Binder substitutions against a Sphingomonadaceae transcriptional regulator

The target was a two component transcriptional regulator of the winged helix family, from Sphingomonadaceae.

Target sequence: MDLAMRHAPGEPHVRAGDAMILWQRTDDPLARAHALDSGAQDVVGPWMHEAEAAARIIRLAQGQNPRLVRGDLVIDLLERRVERSGRAIPLLAREYALLLHLARHAGQPHSREDLLRSIWRLDFDPGTNSVEVHMSRLRAKLDRGHQWTMLRTVKGRGYMLDPGAGA

Starting minibinder sequence: MEERSYELLGVLALIFAPDVTLQDLKNKKTEMQTLLGITQDELRKASHSDKERREDLMAEISIIEVLLIIINHLIGDKQ

Backbone model:
């Protein structure tokens, strides 16, 4: 299967064999809807988490939904579905983005500032507790009822996902 | 933005080529990792008043990160 870029004025796009994926620099839902109505099979861009954009490209190029597996945690990257020990965990959008980022870099601590930049798209610290609140909510959903707690705070370094033995 | 971004998106044709080898993918991974570091350094050095250049660099970083995820996936498929 070939992926080829097809140029439209002002916006690059990507082609997967006979399939066309448009790369849109700006998150513009109306332009995205128009692209889909005009024959694009999907639209990705920098406003989208890089793992989701990659998953959409892979699906069209290879016809499969890639999954991220960390111990008993399974993330369907295209459907944005999360399971732990086979049970679905419903997450809000920001909780999902936080989990995905930590899971992609499992075993590595991430500072509050890194998470603000990566997830909230902020180059500065607003002084709010948004990371802490979302982390607390995520812990309650992910680790409650499980013997192994995956979400850890590493003193002086930040937060990480530790999938435990069997990762 | 447009020229470098088009070149980066062109990498997709190479890594999805039917005859791509595991070594080709590993070589491209190293190349993209190096370029990521260079582009991140360029963003760190860019003037805050040059908003267009900073946005271009951030878009390029995003493309490279997407490419690295795809390359790692394809390497895993071949192993």
């Amino acid at each position: 299967m070939d992926l080829a870029m097809r140029h439209a004025p002002g916006e690059p796009h990507v082609r997967a064999g006979d399939a066309m994926i448009l790369w849109q620099r700006t998150d513009d839902p109306l332009a995205r809807a128009h692209a889909l109505d005009s024959g694009a099979q999907d639209v990705v861009g920098p406003w989208m988490h890089e793992a989701e954009a990659a998953a959409r490209i892979i699906r069209l190029a290879q016809g499969q939904n890639p999954r991220l597996v960390r111990g008993d945690l399974v993330i369907d990257l295209l459907e944005r579905r999360v399971e732990r020990s086979g049970r679905a965990i419903p997450l809000l959008a920001r909780e999902y983005a936080l989990l995905l980022h930590l899971a992609r870099h499992a075993g590595q601590p991430h500072s509050r500032e890194d998470l603000l930049r990566s997830i909230w798209r902020l180059d500065f610290d607003p002084g709010t507790n948004s990371v802490e609140v979302h982390m607390s909510r995520l812990r309650a959903k992910l680790d409650r009822g499980h013997q192994w707690t995956m979400l850890r705070t590493v003193k002086g370094r930040g937060y990480m996902l530790d999938p435990g033995a069997g990762a | 933005m447009e020229e470098r971004s088009y070149e980066l998106l062109g990498v997709l044709a190479l890594i999805f080529a039917p005859d791509v080898t595991l070594q080709d993918l590993k070589n491209k991974k190293t190349e993209m990792q190096t370029l990521l570091g260079i582009t991140q350094d360029e963003l760190r050095k860019a003037s805050h008043s040059d908003k267009e250049r900073r946005e271009d660099l951030m878009a390029e970083i995003s493309i490279i990160e997407v490419l690295l995820i795809i390359i790692n996936h394809l390497i895993g498929d071949k192993q």

All structures and effects on binding below were computed rather than measured, and are presumably reasonable guesses.

The first candidate, I70->W, was predicted to destabilize the complex severely. In binder helix 3, I70 had rested against target A54, I57 and I58, and with tryptophan the binder could not be placed reliably. The indole was probably too large for this nonpolar patch. The starting sequence remained the working design.

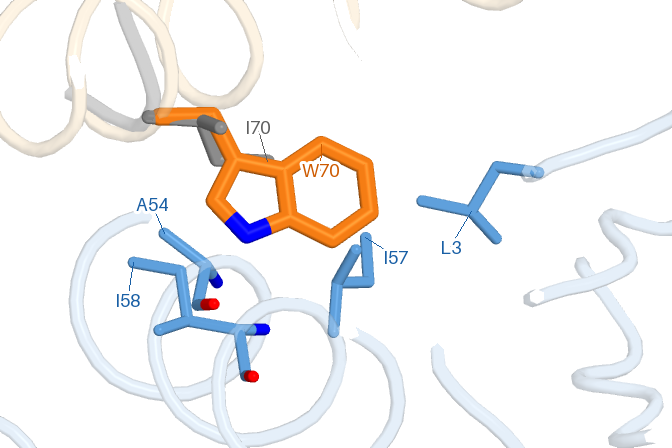
I70->W overlaid on the earlier pose near target L3, A54, I57 and I58, with the old side chain gray, the new one orange and target residues blue. Only one of the repeated predictions is pictured each time, with dashes for its possible hydrogen bonds; a bond that most other predictions lack is treated as absent in the text.

E55->D + V66->K + H73->W also came out as strongly destabilizing in the prediction. The binder changed pose: D55 lost the hydrogen bond to target R25, K66 lay against target A54 and I58, and W73 moved to target V14, R15, A16 and A61. Putting a charge on a largely nonpolar face may have contributed, though no substitution was tested alone.

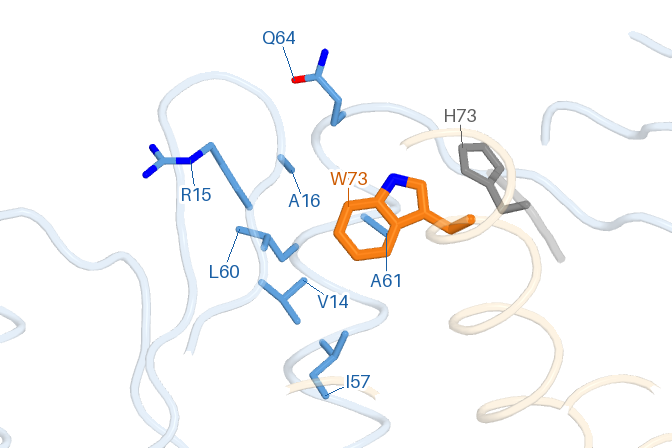
H73->W with target V14, R15, A16 and A61.

With A13->T + P18->V + D56->E, predicted stability stayed about the same. The backbone hydrogen bond from binder A13 to target L3 disappeared, as did the salt bridge from binder D56 to target R25, while binder P18 had only grazed the target. The contacts did not explain why these losses cost so little.

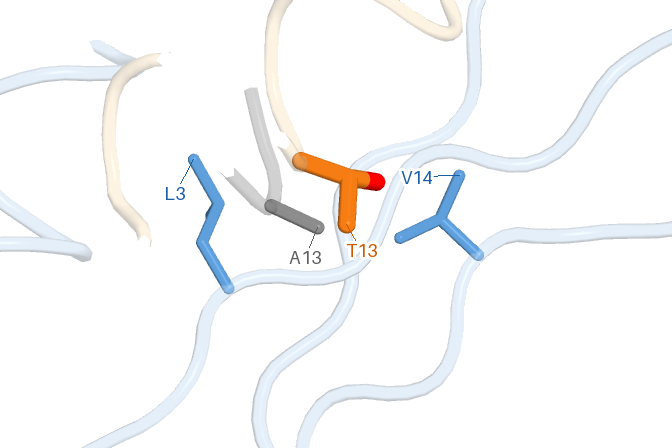
A13->T beside target L3 and V14.

F16->H was predicted to destabilize the complex. The phenylalanine, in binder helix 1, had covered target L3, I57, A61 and Q62, whereas histidine only brushed A61. Binder H73 also lost its hydrogen bond to target Q64. A smaller, more polar ring seemed a poor match for this surface.

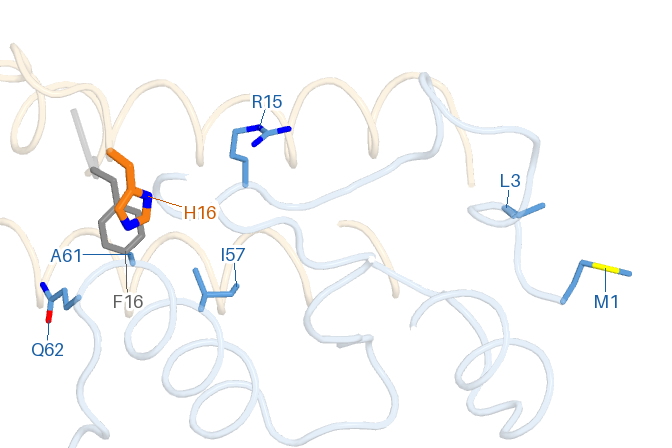
F16->H among target L3, I57, A61 and Q62.

For I70->S, the prediction was a large destabilization. No dependable pose emerged, presumably because serine was too short and polar to cover target A54, I57 and I58. Together with the tryptophan result, this suggested a need for a medium-sized hydrophobic side chain.

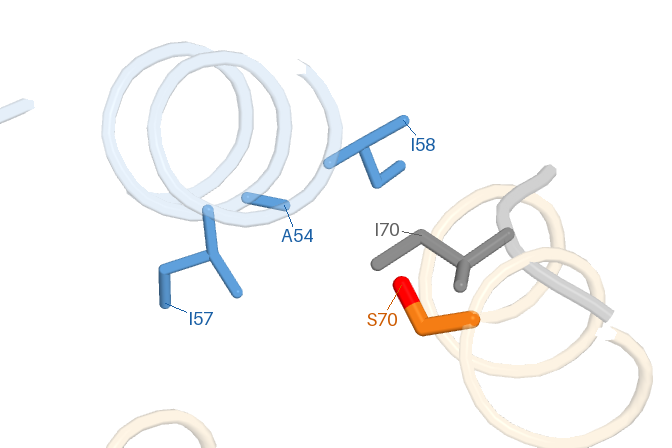
I70->S facing target A54, I57 and I58.

Y6->L + L12->W + I70->N was likewise predicted to destabilize the complex greatly. Binder Y6 had touched target H7, and binder L12 had sat against target L3, V14 and I57, but the new arrangement was too uncertain to read. Losing binder I70 was a plausible cause, although the other substitutions could have contributed.

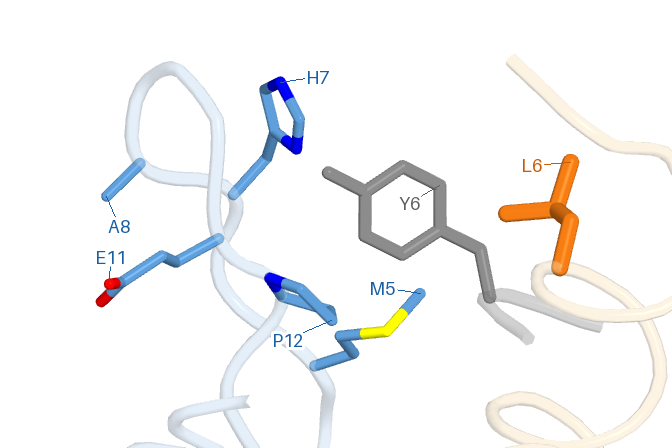
Y6->L overlaid on the earlier pose near target M5, H7 and P12.

A59->E was predicted to stabilize the complex. Alanine had scarcely reached target R25 from helix 3. Glutamate lay along target H7, W23 and R25 and hydrogen bonded to H7 and W23. Its reach and hydrogen bond acceptors apparently outweighed the contacts lost between binder L9 and target P12 and between binder L12 and target V14. This became the working design.

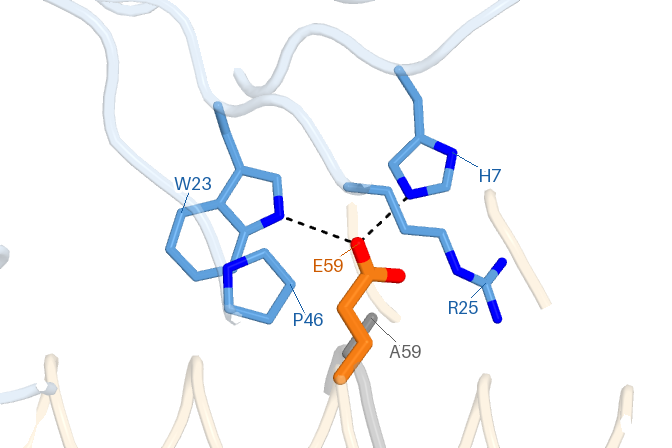
A59->E with target H7, W23, R25 and P46.

E2->S left the computed stability essentially unchanged. Neither side chain at this loop position held on to the target. Elsewhere, gains and losses seemed to cancel: binder M1 picked up target P12 and W23, for example, while binder E59 lost its hydrogen bond to target H7. The substitution was not kept.

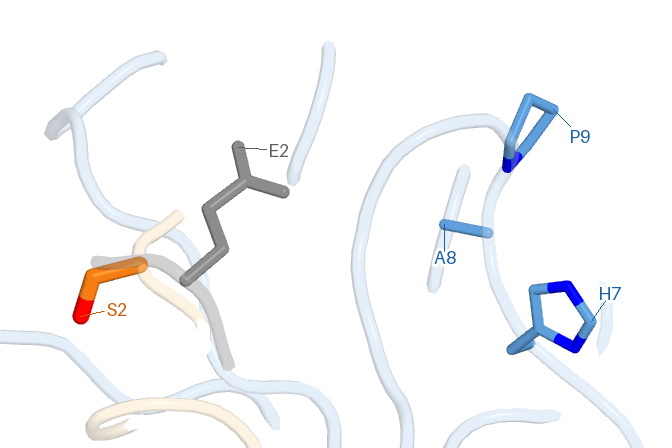
E2->S near target H7, A8 and P9.

S62->K + E65->K + V66->I had a stabilizing effect on the modelled complex. Binder K62 kept serine's contact with target P46 and added a salt bridge to target E50 and a hydrogen bond to the backbone of target M48. Binder K65 removed a like-charge pairing with E50, and I66 extended the valine's packing to target W23 and A53.

Better charge matching and fuller packing were both plausible reasons, and their shares could not be separated. Some contacts were lost, including a salt bridge from binder R54 to target D123. All three substitutions joined the working design.

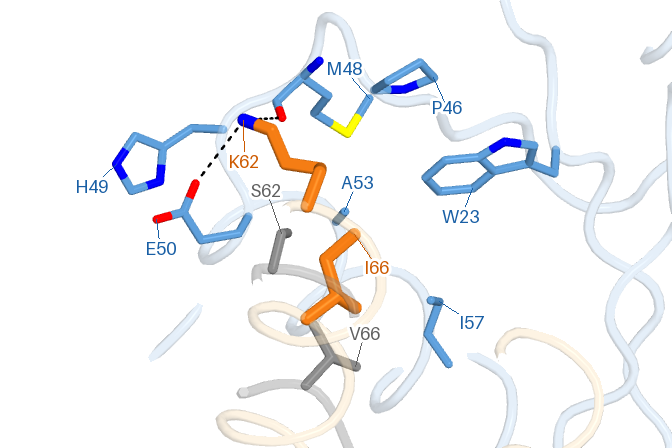
V66->I and S62->K with target W23, P46, M48, E50 and A53.

On this new background, E2->S made no appreciable difference to predicted stability. Position 2 still had no lasting partner, while target R25 gained contact with binder M1 and lost its packing against binder E59. The working design kept E2.

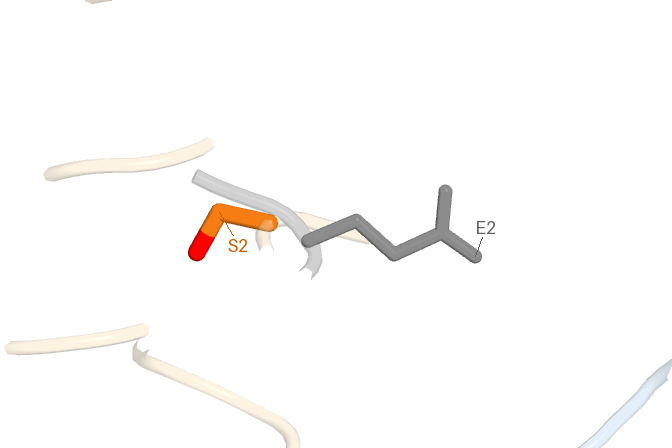
E2->S with the old binder overlaid on the new pose and no target residue close enough to draw.

K62->Q was predicted to be about neutral. Glutamine preserved the contact with target P46 and the bond to the M48 backbone, and it replaced the salt bridge to target E50 with a hydrogen bond. A long hydrogen bond donor therefore seemed sufficient, even without a positive charge. Lysine stayed.

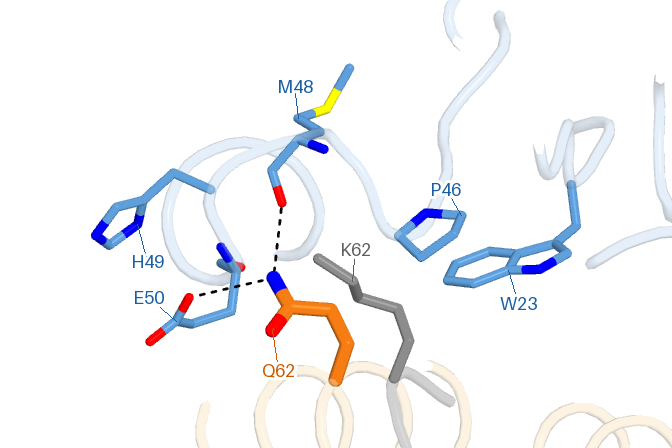
K62->Q beside target P46, M48 and E50.

L12->F stabilized the complex in the prediction. The ring touched target V14 and I57, just as leucine did in the working design. Next door, however, binder A13 now lay against target R15 and formed a backbone-to-backbone hydrogen bond with it, while binder F16 lost target I58. The larger side chain may have settled helix 1 more favorably against the target strand. F12 was carried forward.

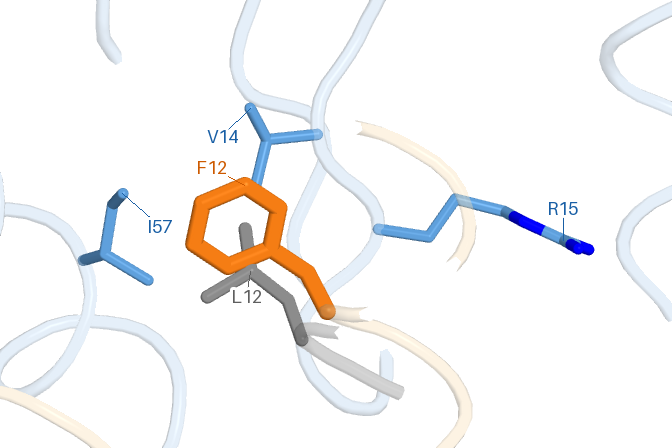
L12->F with target V14, R15 and I57.

E7->Q + E55->I + K62->F was expected to destabilize the complex. Binder positions 7 and 55 had little or no target contact before or after. F62 spread across target W23, G45, P46 and M48 through E50, but gave up the salt bridge to E50 and the hydrogen bond to M48. Broader packing probably failed to repay those polar interactions, although this substitution was not isolated.

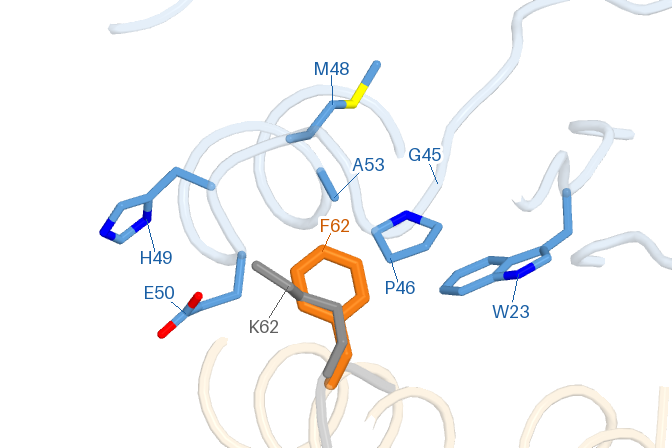
K62->F among target W23, P46, M48, H49 and E50.

The complex was predicted to be about as stable with I69->Y as without it. Tyrosine met the same target residues as isoleucine, E50, A51 and A54. Binder position 69 thus appeared to have room for a ring but nothing to gain from it, and I69 remained.

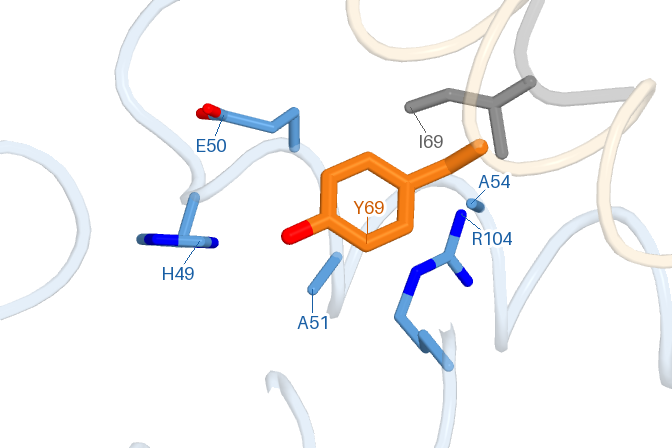
I69->Y near target E50, A51 and A54.

L9->Y was computed to destabilize the complex. Leucine had spanned target P12 and W23, but tyrosine kept only P12. Binder M1 also lost W23, and binder A13 no longer nestled against target R15. The longer, flatter side chain may have fitted poorly enough to disturb its neighbors.

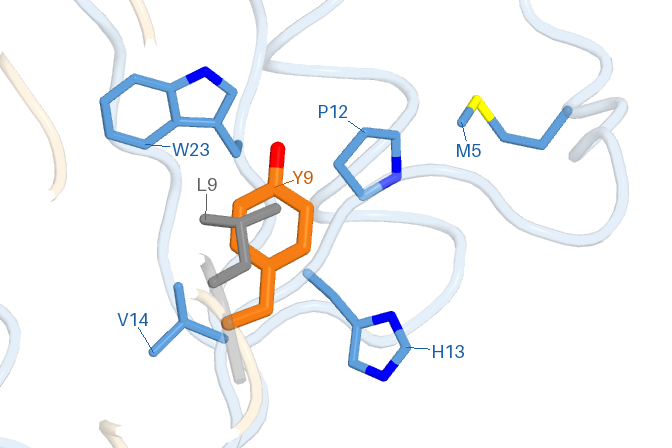
L9->Y with target P12, V14 and W23.

A large predicted destabilization followed F16->Y + K62->D + D77->N. Binder Y16 lost target I57 and hydrogen bonded to target Q62, while binder N77 gave up the aspartate's bond to that glutamine. Binder D62 lost the interactions with target M48 and E50 and paired with target R121 instead. Repulsion from E50 and poorer hydrophobic packing were both possible causes.

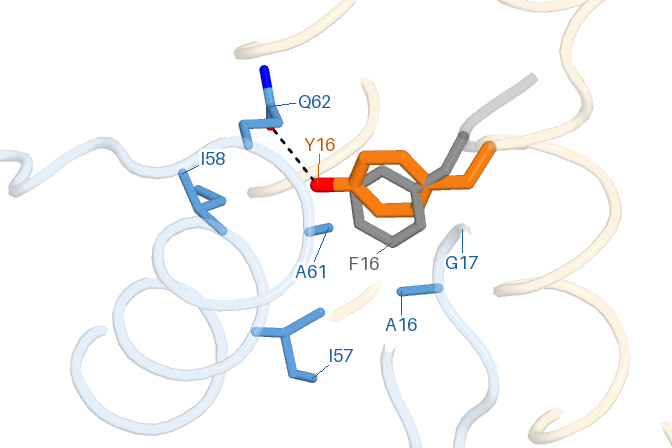
F16->Y beside target A16, I57, A61 and Q62.

L9->A was predicted to destabilize the complex. Alanine lost target P12 and W23 and merely skimmed target L3 and M5. Binder M1 also let go of P12 and W23, and the backbone bond from binder A13 to target R15 vanished. With tyrosine also unfavorable, leucine's intermediate size and branched shape seemed to suit this site.

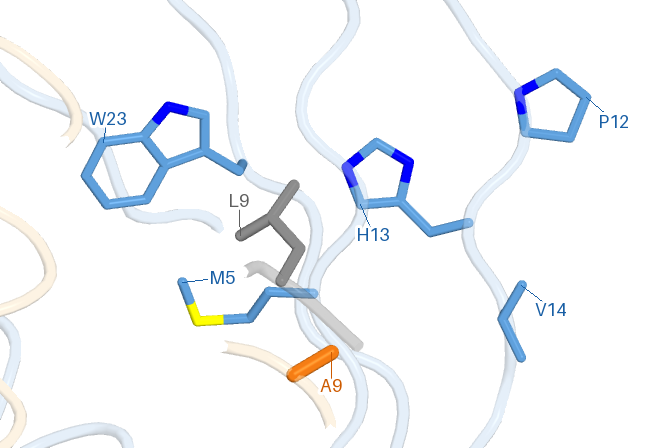
L9->A near target M5, P12 and W23.

The best design overall carried L12->F + A59->E + S62->K + E65->K + V66->I and was predicted to form a far more stable complex than the starting sequence, with a confidently modelled interface.

Final sequence: MEERSYELLGVFALIFAPDVTLQDLKNKKTEMQTLLGITQDELRKASHSDKERREDLMEEIKIIKILLIIINHLIGDKQ

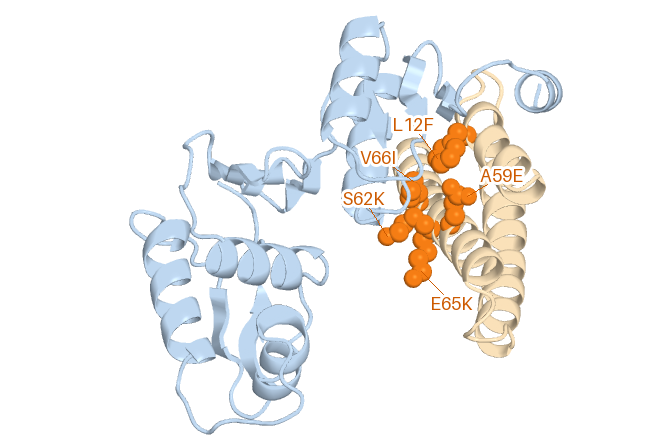
The whole final complex, with the target pale blue, the binder pale orange and side chains that differ from the start as orange spheres.

The predictions favored a closely fitted hydrophobic face on binder helices 1 and 3. That meant isoleucine at 70 against target A54, I57 and I58, leucine at 9 against target P12 and W23, and phenylalanines at 12 and 16 around target I57. Binder I63 and I66 covered target W23, and position 69 accepted isoleucine or tyrosine.

Around that face, they favored glutamate at binder position 59 for target W23 and R25, and a long donor, lysine or glutamine, at 62 for target E50 and the M48 backbone. Binder K65 and I66 were supported only as part of a group. The choices to avoid were much larger or smaller residues at 9 and 70 and histidine at 16. Less certainly, since they came with other substitutions, the predictions also disfavored lysine at 66 and aspartate or phenylalanine at 62.